Antibody variants against the nucleoid-associated protein MAE_23910

A lone tyrosine, the only aromatic residue of the site, lay on a strand among many acidic side chains. This surface belonged to the target, the nucleoid-associated protein MAE_23910 from Microcystis aeruginosa, and the binder was an antibody Fv. Nothing was measured in the laboratory: all structures and effects on binding were computed.

Target sequence: MAQGQGFGFGLGKIKELQDAFQKAQQVQQGAKVLQEELENMEIPGQSENGLVTVYLSGNQEPRGIEIDPALLSQDLEIVAGSILEAMKVAYDASTETMRSKMEELTSGLNIPSM

Starting design: VH: QVQLQESGPGLVKPSETLSLTCTVSGFSLDGNFSHWVRQAPGKGLEWLGVINSGGRTSYNTPFTSRLTISVDTSKNQFSLKLSSVTAADTAVYYCARAHPNALQHWGQGTLVTVSS VL: EIVLTQSPDFQSVTPKEKVTITCRASQSVLKYLHWYQQKPDQSPKLLIKHASELESGIPSRFSGSGSGTDFTLTINSLEAEDAATYYCQQSIKYPFTFGQGTKLEIK

Structure prediction before any mutation:
Amino acid sequence: MAQGQGFGFGLGKIKELQDAFQKAQQVQQGAKVLQEELENMEIPGQSENGLVTVYLSGNQEPRGIEIDPALLSQDLEIVAGSILEAMKVAYDASTETMRSKMEELTSGLNIPSM
Amino acid sequence: QVQLQESGPGLVKPSETLSLTCTVSGFSLDGNFSHWVRQAPGKGLEWLGVINSGGRTSYNTPFTSRLTISVDTSKNQFSLKLSSVTAADTAVYYCARAHPNALQHWGQGTLVTVSS
Amino acid sequence: EIVLTQSPDFQSVTPKEKVTITCRASQSVLKYLHWYQQKPDQSPKLLIKHASELESGIPSRFSGSGSGTDFTLTINSLEAEDAATYYCQQSIKYPFTFGQGTKLEIK
Repeated sequence: MAQGQGFGFGLGKIKELQDAFQKAQQVQQGAKVLQEELENMEIPGQSENGLVTVYLSGNQEPRGIEIDPALLSQDLEIVAGSILEAMKVAYDASTETMRSKMEELTSGLNIPSM
Repeated sequence: QVQLQESGPGLVKPSETLSLTCTVSGFSLDGNFSHWVRQAPGKGLEWLGVINSGGRTSYNTPFTSRLTISVDTSKNQFSLKLSSVTAADTAVYYCARAHPNALQHWGQGTLVTVSS
Repeated sequence: EIVLTQSPDFQSVTPKEKVTITCRASQSVLKYLHWYQQKPDQSPKLLIKHASELESGIPSRFSGSGSGTDFTLTINSLEAEDAATYYCQQSIKYPFTFGQGTKLEIK
């Protein structure tokens, strides 16, 4: 009898737990798709002088580096600086892409987070 | 001064291959990327793909199965081939180069019409 | 794919007015957003690179601002020769994409 009187409250809590479990499953499945999407992206980070391009995936996996031969006539300091600059550009873009895709995932799955 | 010029047939029959060449003149050994962009009559700009001096390419998703971009650095030329064309491929085709990644120099464009 | 949405699609403007064109990205592109001008029967011309860097040879009445997802091209005192279609383009990742364009007409 007491269980019948509390059914509305108990069922509401069970429903909340079921809803949370379904959302967790959606996030897990969405994360798998997102990981594959990020791995297949191509992000070209280029130094300001245009002589070095670093390619990263959307999850920051190194995929390549290309150096214009004109850079080879420069001091090693300029060569190294150009490579580092291109790496930073690619890294920042990959990081921002991942952040934006994570935000898209959580928003599209109705997860209340920022 | 960097100049780009598109050349190729202005008329292509459906199901055939559209083939264009972009000739670059001036001093473009500073890591410029070579791009193809098209514009259907009365429509906006559509990015097709890119190739660098080392031959690495990236293509826009709808074109990955039909598009080939190649480069001949000895002639300062890069090329576009788009297979299995339809009337939807009628457009002005531009070659352009980027430095860095903004399309700084554009060719004059060439209209390619796909018609029986 | 990153979608760029420009506003407005079309605007009729009087010379000497201030004109503002916006570009909204479907996800952040940081500062890797560029603006182009295309006059009828001409190739596009780069105006602004990296959101706010004025390209050499472009009049100072053009300026750009913004970062992330919201960008603005401003023409502070419109000249008759500015009648054209304007495009934004992102370069944060492949494929590069353009906005749908904003056509400006005089009067």

Antibody residues carry H: for the heavy chain or L: for the light, and target residues have no prefix. Numbering is sequential along each chain.

At the start, the heavy chain covered the strands and loops around that tyrosine, Tyr55, while the light chain met Glu42, Pro44 and the helix bearing Ala93 and Glu96. Each round mutated the template, meaning the best design so far.

Round 1. H:L29Y changed a CDR-H1 leucine with no stable target contact, and L:L30W changed a CDR-L1 leucine resting against Asp92 and Glu96. The pair was predicted to be deleterious and was dropped. The tryptophan kept the same partners, and the tyrosine found none. Among other shifts, H:Asp30 came near Asp68, so repulsion between the acids may have contributed.

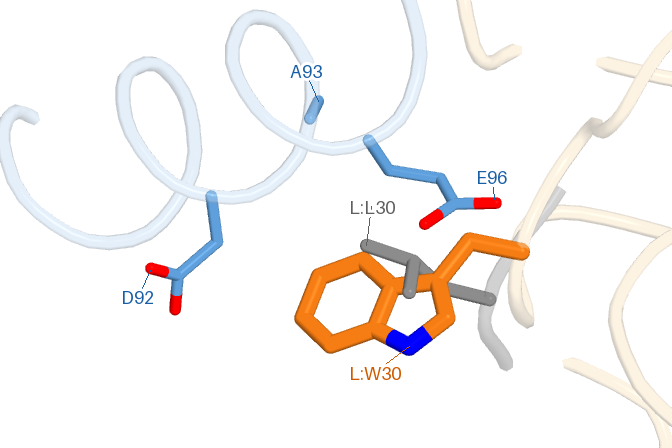
L:L30W beside Asp92, Ala93 and Glu96, with the old side chain gray, the new one orange and target residues blue. Each close-up shows one of several predicted models, with close polar atoms joined by dashes; the text goes by what most predictions agree on, which may be fewer bonds.

Round 2. H:T57Y replaced a CDR-H2 threonine that grazed Glu42, and L:I92L replaced a CDR-L3 isoleucine lying against Ala93. The variant was far inferior by the score, and the template stood. The antibody could no longer be placed reliably on the target, so no contacts explained the loss.

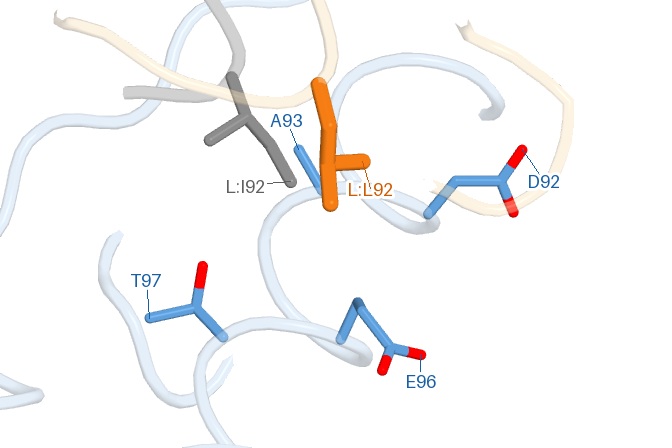
L:I92L with Asp92, Ala93, Glu96 and Thr97.

Round 3. H:F33E altered a CDR-H1 phenylalanine lying across Gln46, Thr53 and Tyr55, while H:P100R altered a CDR-H3 proline touching Gln46. Predicted to be beneficial, both mutations entered the template. The glutamate hydrogen-bonded to Tyr55, and the arginine formed a salt bridge with Glu48 and a backbone hydrogen bond to Gln46. The light chain gained contacts with Met41 and Pro44, although H:His99 lost its bond to the Asn49 backbone. Polar pairing probably suited this patch better than nonpolar packing, but neither mutation was tested alone.

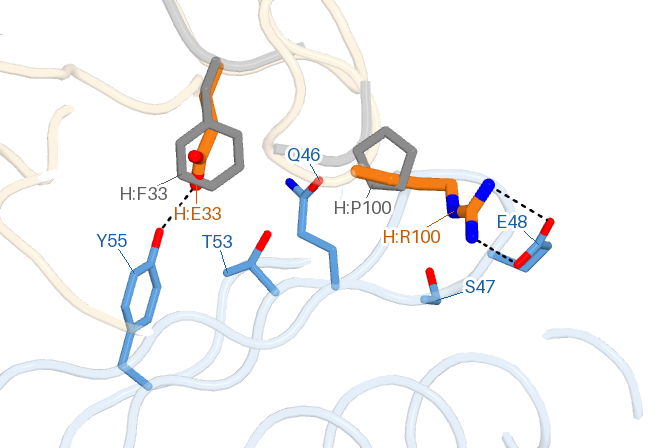
H:P100R and H:F33E with Gln46, Ser47, Glu48, Thr53 and Tyr55.

Round 4. H:N52H exchanged a CDR-H2 asparagine that hydrogen-bonded to Tyr55 and touched Glu66, and L:F96Y added a hydroxyl to a CDR-L3 ring resting on Pro44. This variant was inferior by the score and was set aside. The histidine lay against Glu42 instead, the tyrosine lost Pro44, and the bonds from H:Glu33 to Tyr55 and from H:Asn101 to Gln46 disappeared. The larger side chains may have unsettled the hydrogen-bond network.

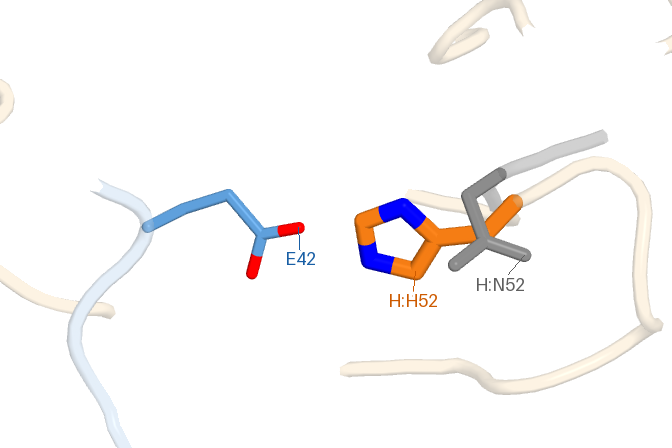
H:N52H with Glu42, the old binder superposed on the new pose.

Round 5. H:R100N removed the arginine paired with Glu48, and L:Y94R replaced a CDR-L3 tyrosine that touched Glu42 and Pro44 and bonded to Glu42 backbone to backbone. The combination was predicted to be strongly deleterious and was not kept. No dependable complex emerged, perhaps because a salt bridge and aromatic packing were given up together.

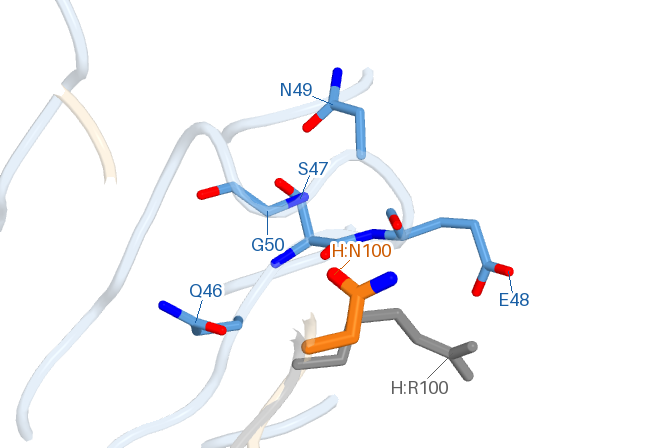
H:R100N overlaid on the template's pose, with Gln46, Ser47, Glu48, Asn49 and Gly50.

Round 6. H:R56F replaced a CDR-H2 arginine that paired with Glu42 and leaned on Tyr55, while H:R100P returned the partner of Glu48 to proline. By the score the result was far inferior, leaving the template unchanged. Its binding mode was uncertain, but losing two positive charges facing an acidic surface was a plausible cause.

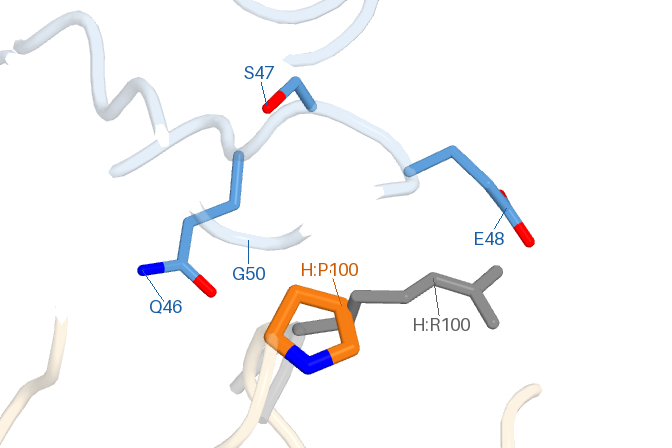
H:R100P overlaid on the template's pose, with Gln46, Ser47, Glu48 and Gly50.

Round 7. L:Y32H changed the CDR-L1 tyrosine that sat against Val89. The mutation was predicted to be neutral, and the tyrosine stayed. The smaller histidine only brushed Val89 and Ala93, suggesting that close packing here contributed little.

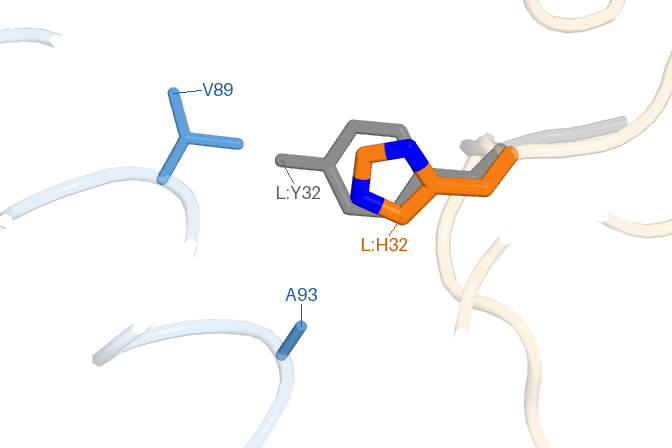
L:Y32H with Val89 and Ala93.

Round 8. H:N32G removed a CDR-H1 side chain that had no lasting contact with the target. This design was superior by the score and became the template. The glycine made only glancing contact with Asp68, too little to explain the gain. Its backbone freedom may have let the loop settle more comfortably.

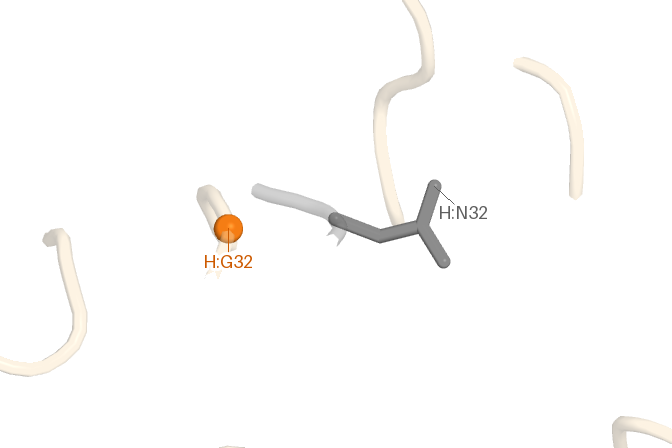
H:N32G, with no target residue near enough to be drawn.

Round 9. L:L30G removed the leucine side chain against Asp92 and Glu96, and L:I92Y enlarged the isoleucine that by then touched both Ala93 and Glu96. The predicted effect was strongly deleterious, so neither was retained. The complex could not be modelled with confidence. A gap at one position and extra bulk at the other may have spoiled the fit to the helix.

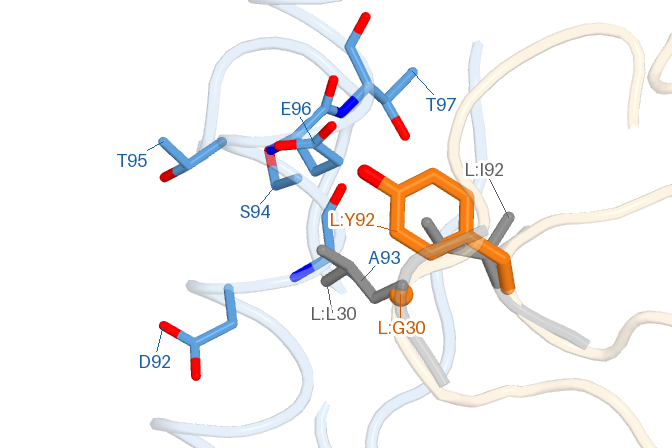
L:I92Y and L:L30G overlaid on the template's pose, with Asp92 through Thr97.

Round 10. H:N101Y replaced a CDR-H3 asparagine that hydrogen-bonded to the Pro44 backbone and, through its own backbone, to Gln46. Alongside it, L:L30N put a polar group in place of the leucine on Asp92 and Glu96. The variant was far inferior by the score and was discarded. Without a trustworthy structure, the cause could have been crowding by the tyrosine, loss of leucine packing, or both.

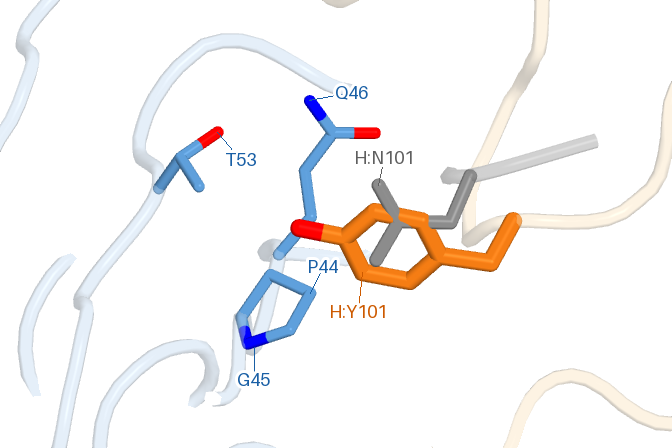
H:N101Y with Pro44, Gly45, Gln46 and Thr53.

Round 11. H:G31N gave a side chain to a CDR-H1 glycine that only skimmed Asp68 in the template. It was predicted to be deleterious, and glycine remained. The asparagine both touched and hydrogen-bonded to Asp68, so the contacts did not explain the outcome. Loop strain or the cost of shedding water may have outweighed the new bond.

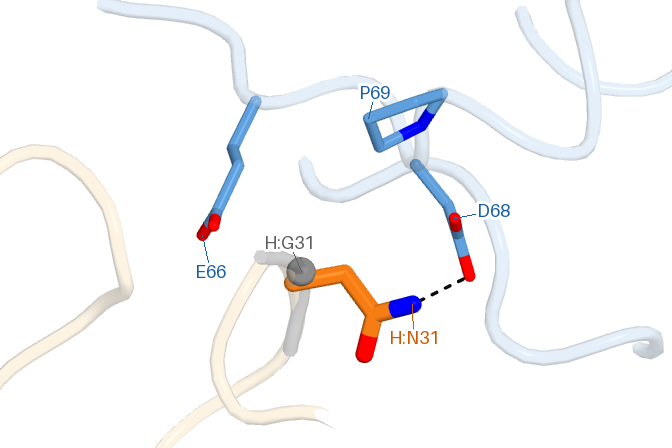
H:G31N with Glu66, Asp68 and Pro69.

Round 12. H:E33I replaced the glutamate then hydrogen-bonded to Gln46, Thr53 and Tyr55, and H:H99D replaced a CDR-H3 histidine lightly touching Gln46 and the loop from Glu48 to Gly50. The pair was far inferior by the score and was rejected. Isoleucine rested on Thr53 alone, aspartate grazed Gln46, and H:Ser53 lost its bond to Glu66. The missing hydrogen bonds probably mattered, as might an added acid near Glu48.

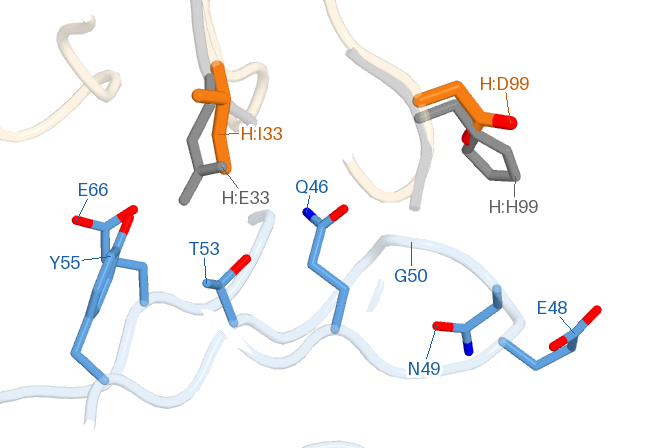
H:E33I and H:H99D with Gln46, Glu48, Asn49, Gly50, Thr53, Tyr55 and Glu66.

Round 13. L:I92H changed only the isoleucine against Ala93 and Glu96. It was predicted to be strongly deleterious, and the template held. No reliable placement was found. Leucine and tyrosine here had also appeared in far inferior variants, albeit with other mutations, suggesting that the helix favored isoleucine's nonpolar, beta-branched shape.

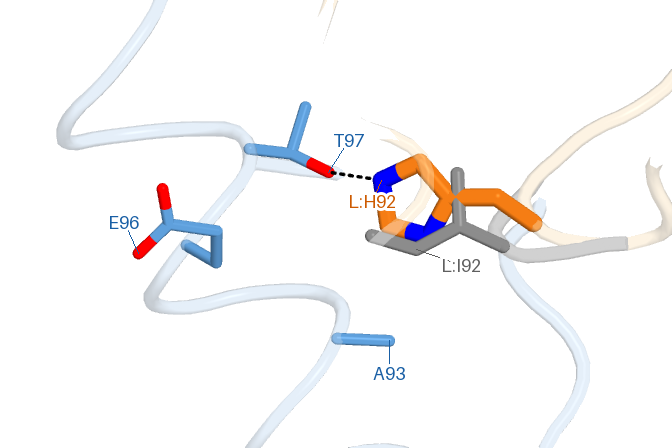
L:I92H with Ala93, Glu96 and Thr97.

Round 14. H:R100T and H:N101D altered the CDR-H3 neighbors that together held Pro44, Gln46 and Glu48. Far inferior by the score, this variant went no further. Its position on the target was unresolved, though removing a positive charge and adding a negative one near Glu48 was likely unfavorable.

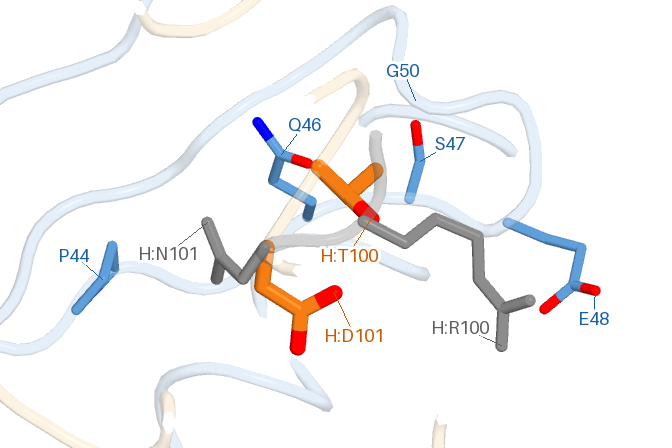
H:R100T and H:N101D overlaid on the template's pose, with Pro44, Gln46, Ser47, Glu48 and Gly50.

Round 15. H:S58F enlarged a CDR-H2 serine that by then scarcely reached Glu42, and L:K93I replaced a CDR-L3 lysine lying against Met41. The pair was predicted to be beneficial and was adopted. The phenylalanine settled against Glu42, while the isoleucine touched both Met41 and Ile43. Broader packing was the likely reason, although the two contributions were not separated.

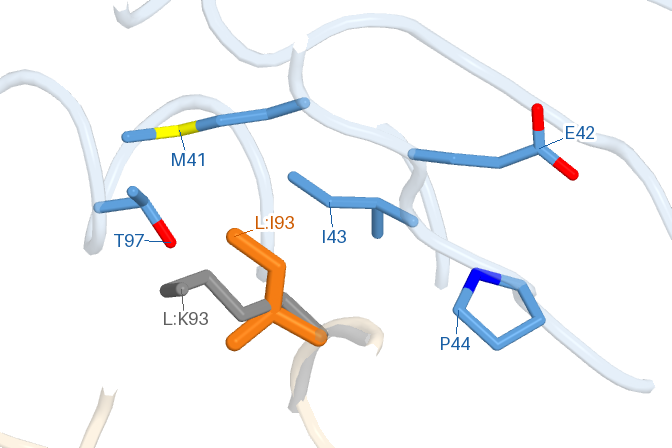
L:K93I with Met41, Glu42, Ile43, Pro44 and Thr97.

The design from round 15 was the best overall and far superior to the start by the score. It carried H:N32G, H:F33E, H:S58F, H:P100R and L:K93I, and its interface was predicted with confidence.

Final design: VH: QVQLQESGPGLVKPSETLSLTCTVSGFSLDGGESHWVRQAPGKGLEWLGVINSGGRTFYNTPFTSRLTISVDTSKNQFSLKLSSVTAADTAVYYCARAHRNALQHWGQGTLVTVSS VL: EIVLTQSPDFQSVTPKEKVTITCRASQSVLKYLHWYQQKPDQSPKLLIKHASELESGIPSRFSGSGSGTDFTLTINSLEAEDAATYYCQQSIIYPFTFGQGTKLEIK

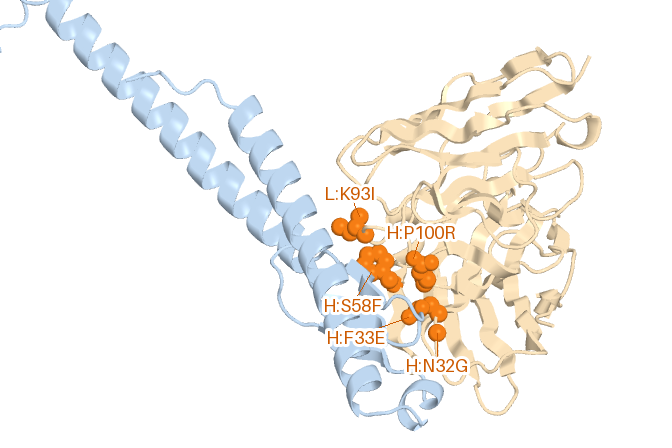
The whole final complex, with the target pale blue, the binder pale orange and side chains that differ from the start as orange spheres.

Against this target, the predictions favored a polar center flanked by close packing. Arginines at H:56 and H:100 paired with Glu42 and Glu48, while the hydrogen-bonding side chains of H:Glu33, H:Asn52 and H:Asn101 engaged Gln46, Thr53, Tyr55 and the Pro44 backbone. The helix suited aliphatic residues, L:Leu30 and most clearly L:Ile92. The stretch from Met41 to Pro44 suited the aromatic or aliphatic surfaces of H:Phe58, L:Ile93, L:Tyr94 and L:Phe96, and glycine was preferred to asparagine at H:31 and H:32. Although much of the evidence came from paired mutations, the predictions argued against removing either arginine, disturbing the central hydrogen bonds, adding acids to CDR-H3 or reshaping L:Ile92.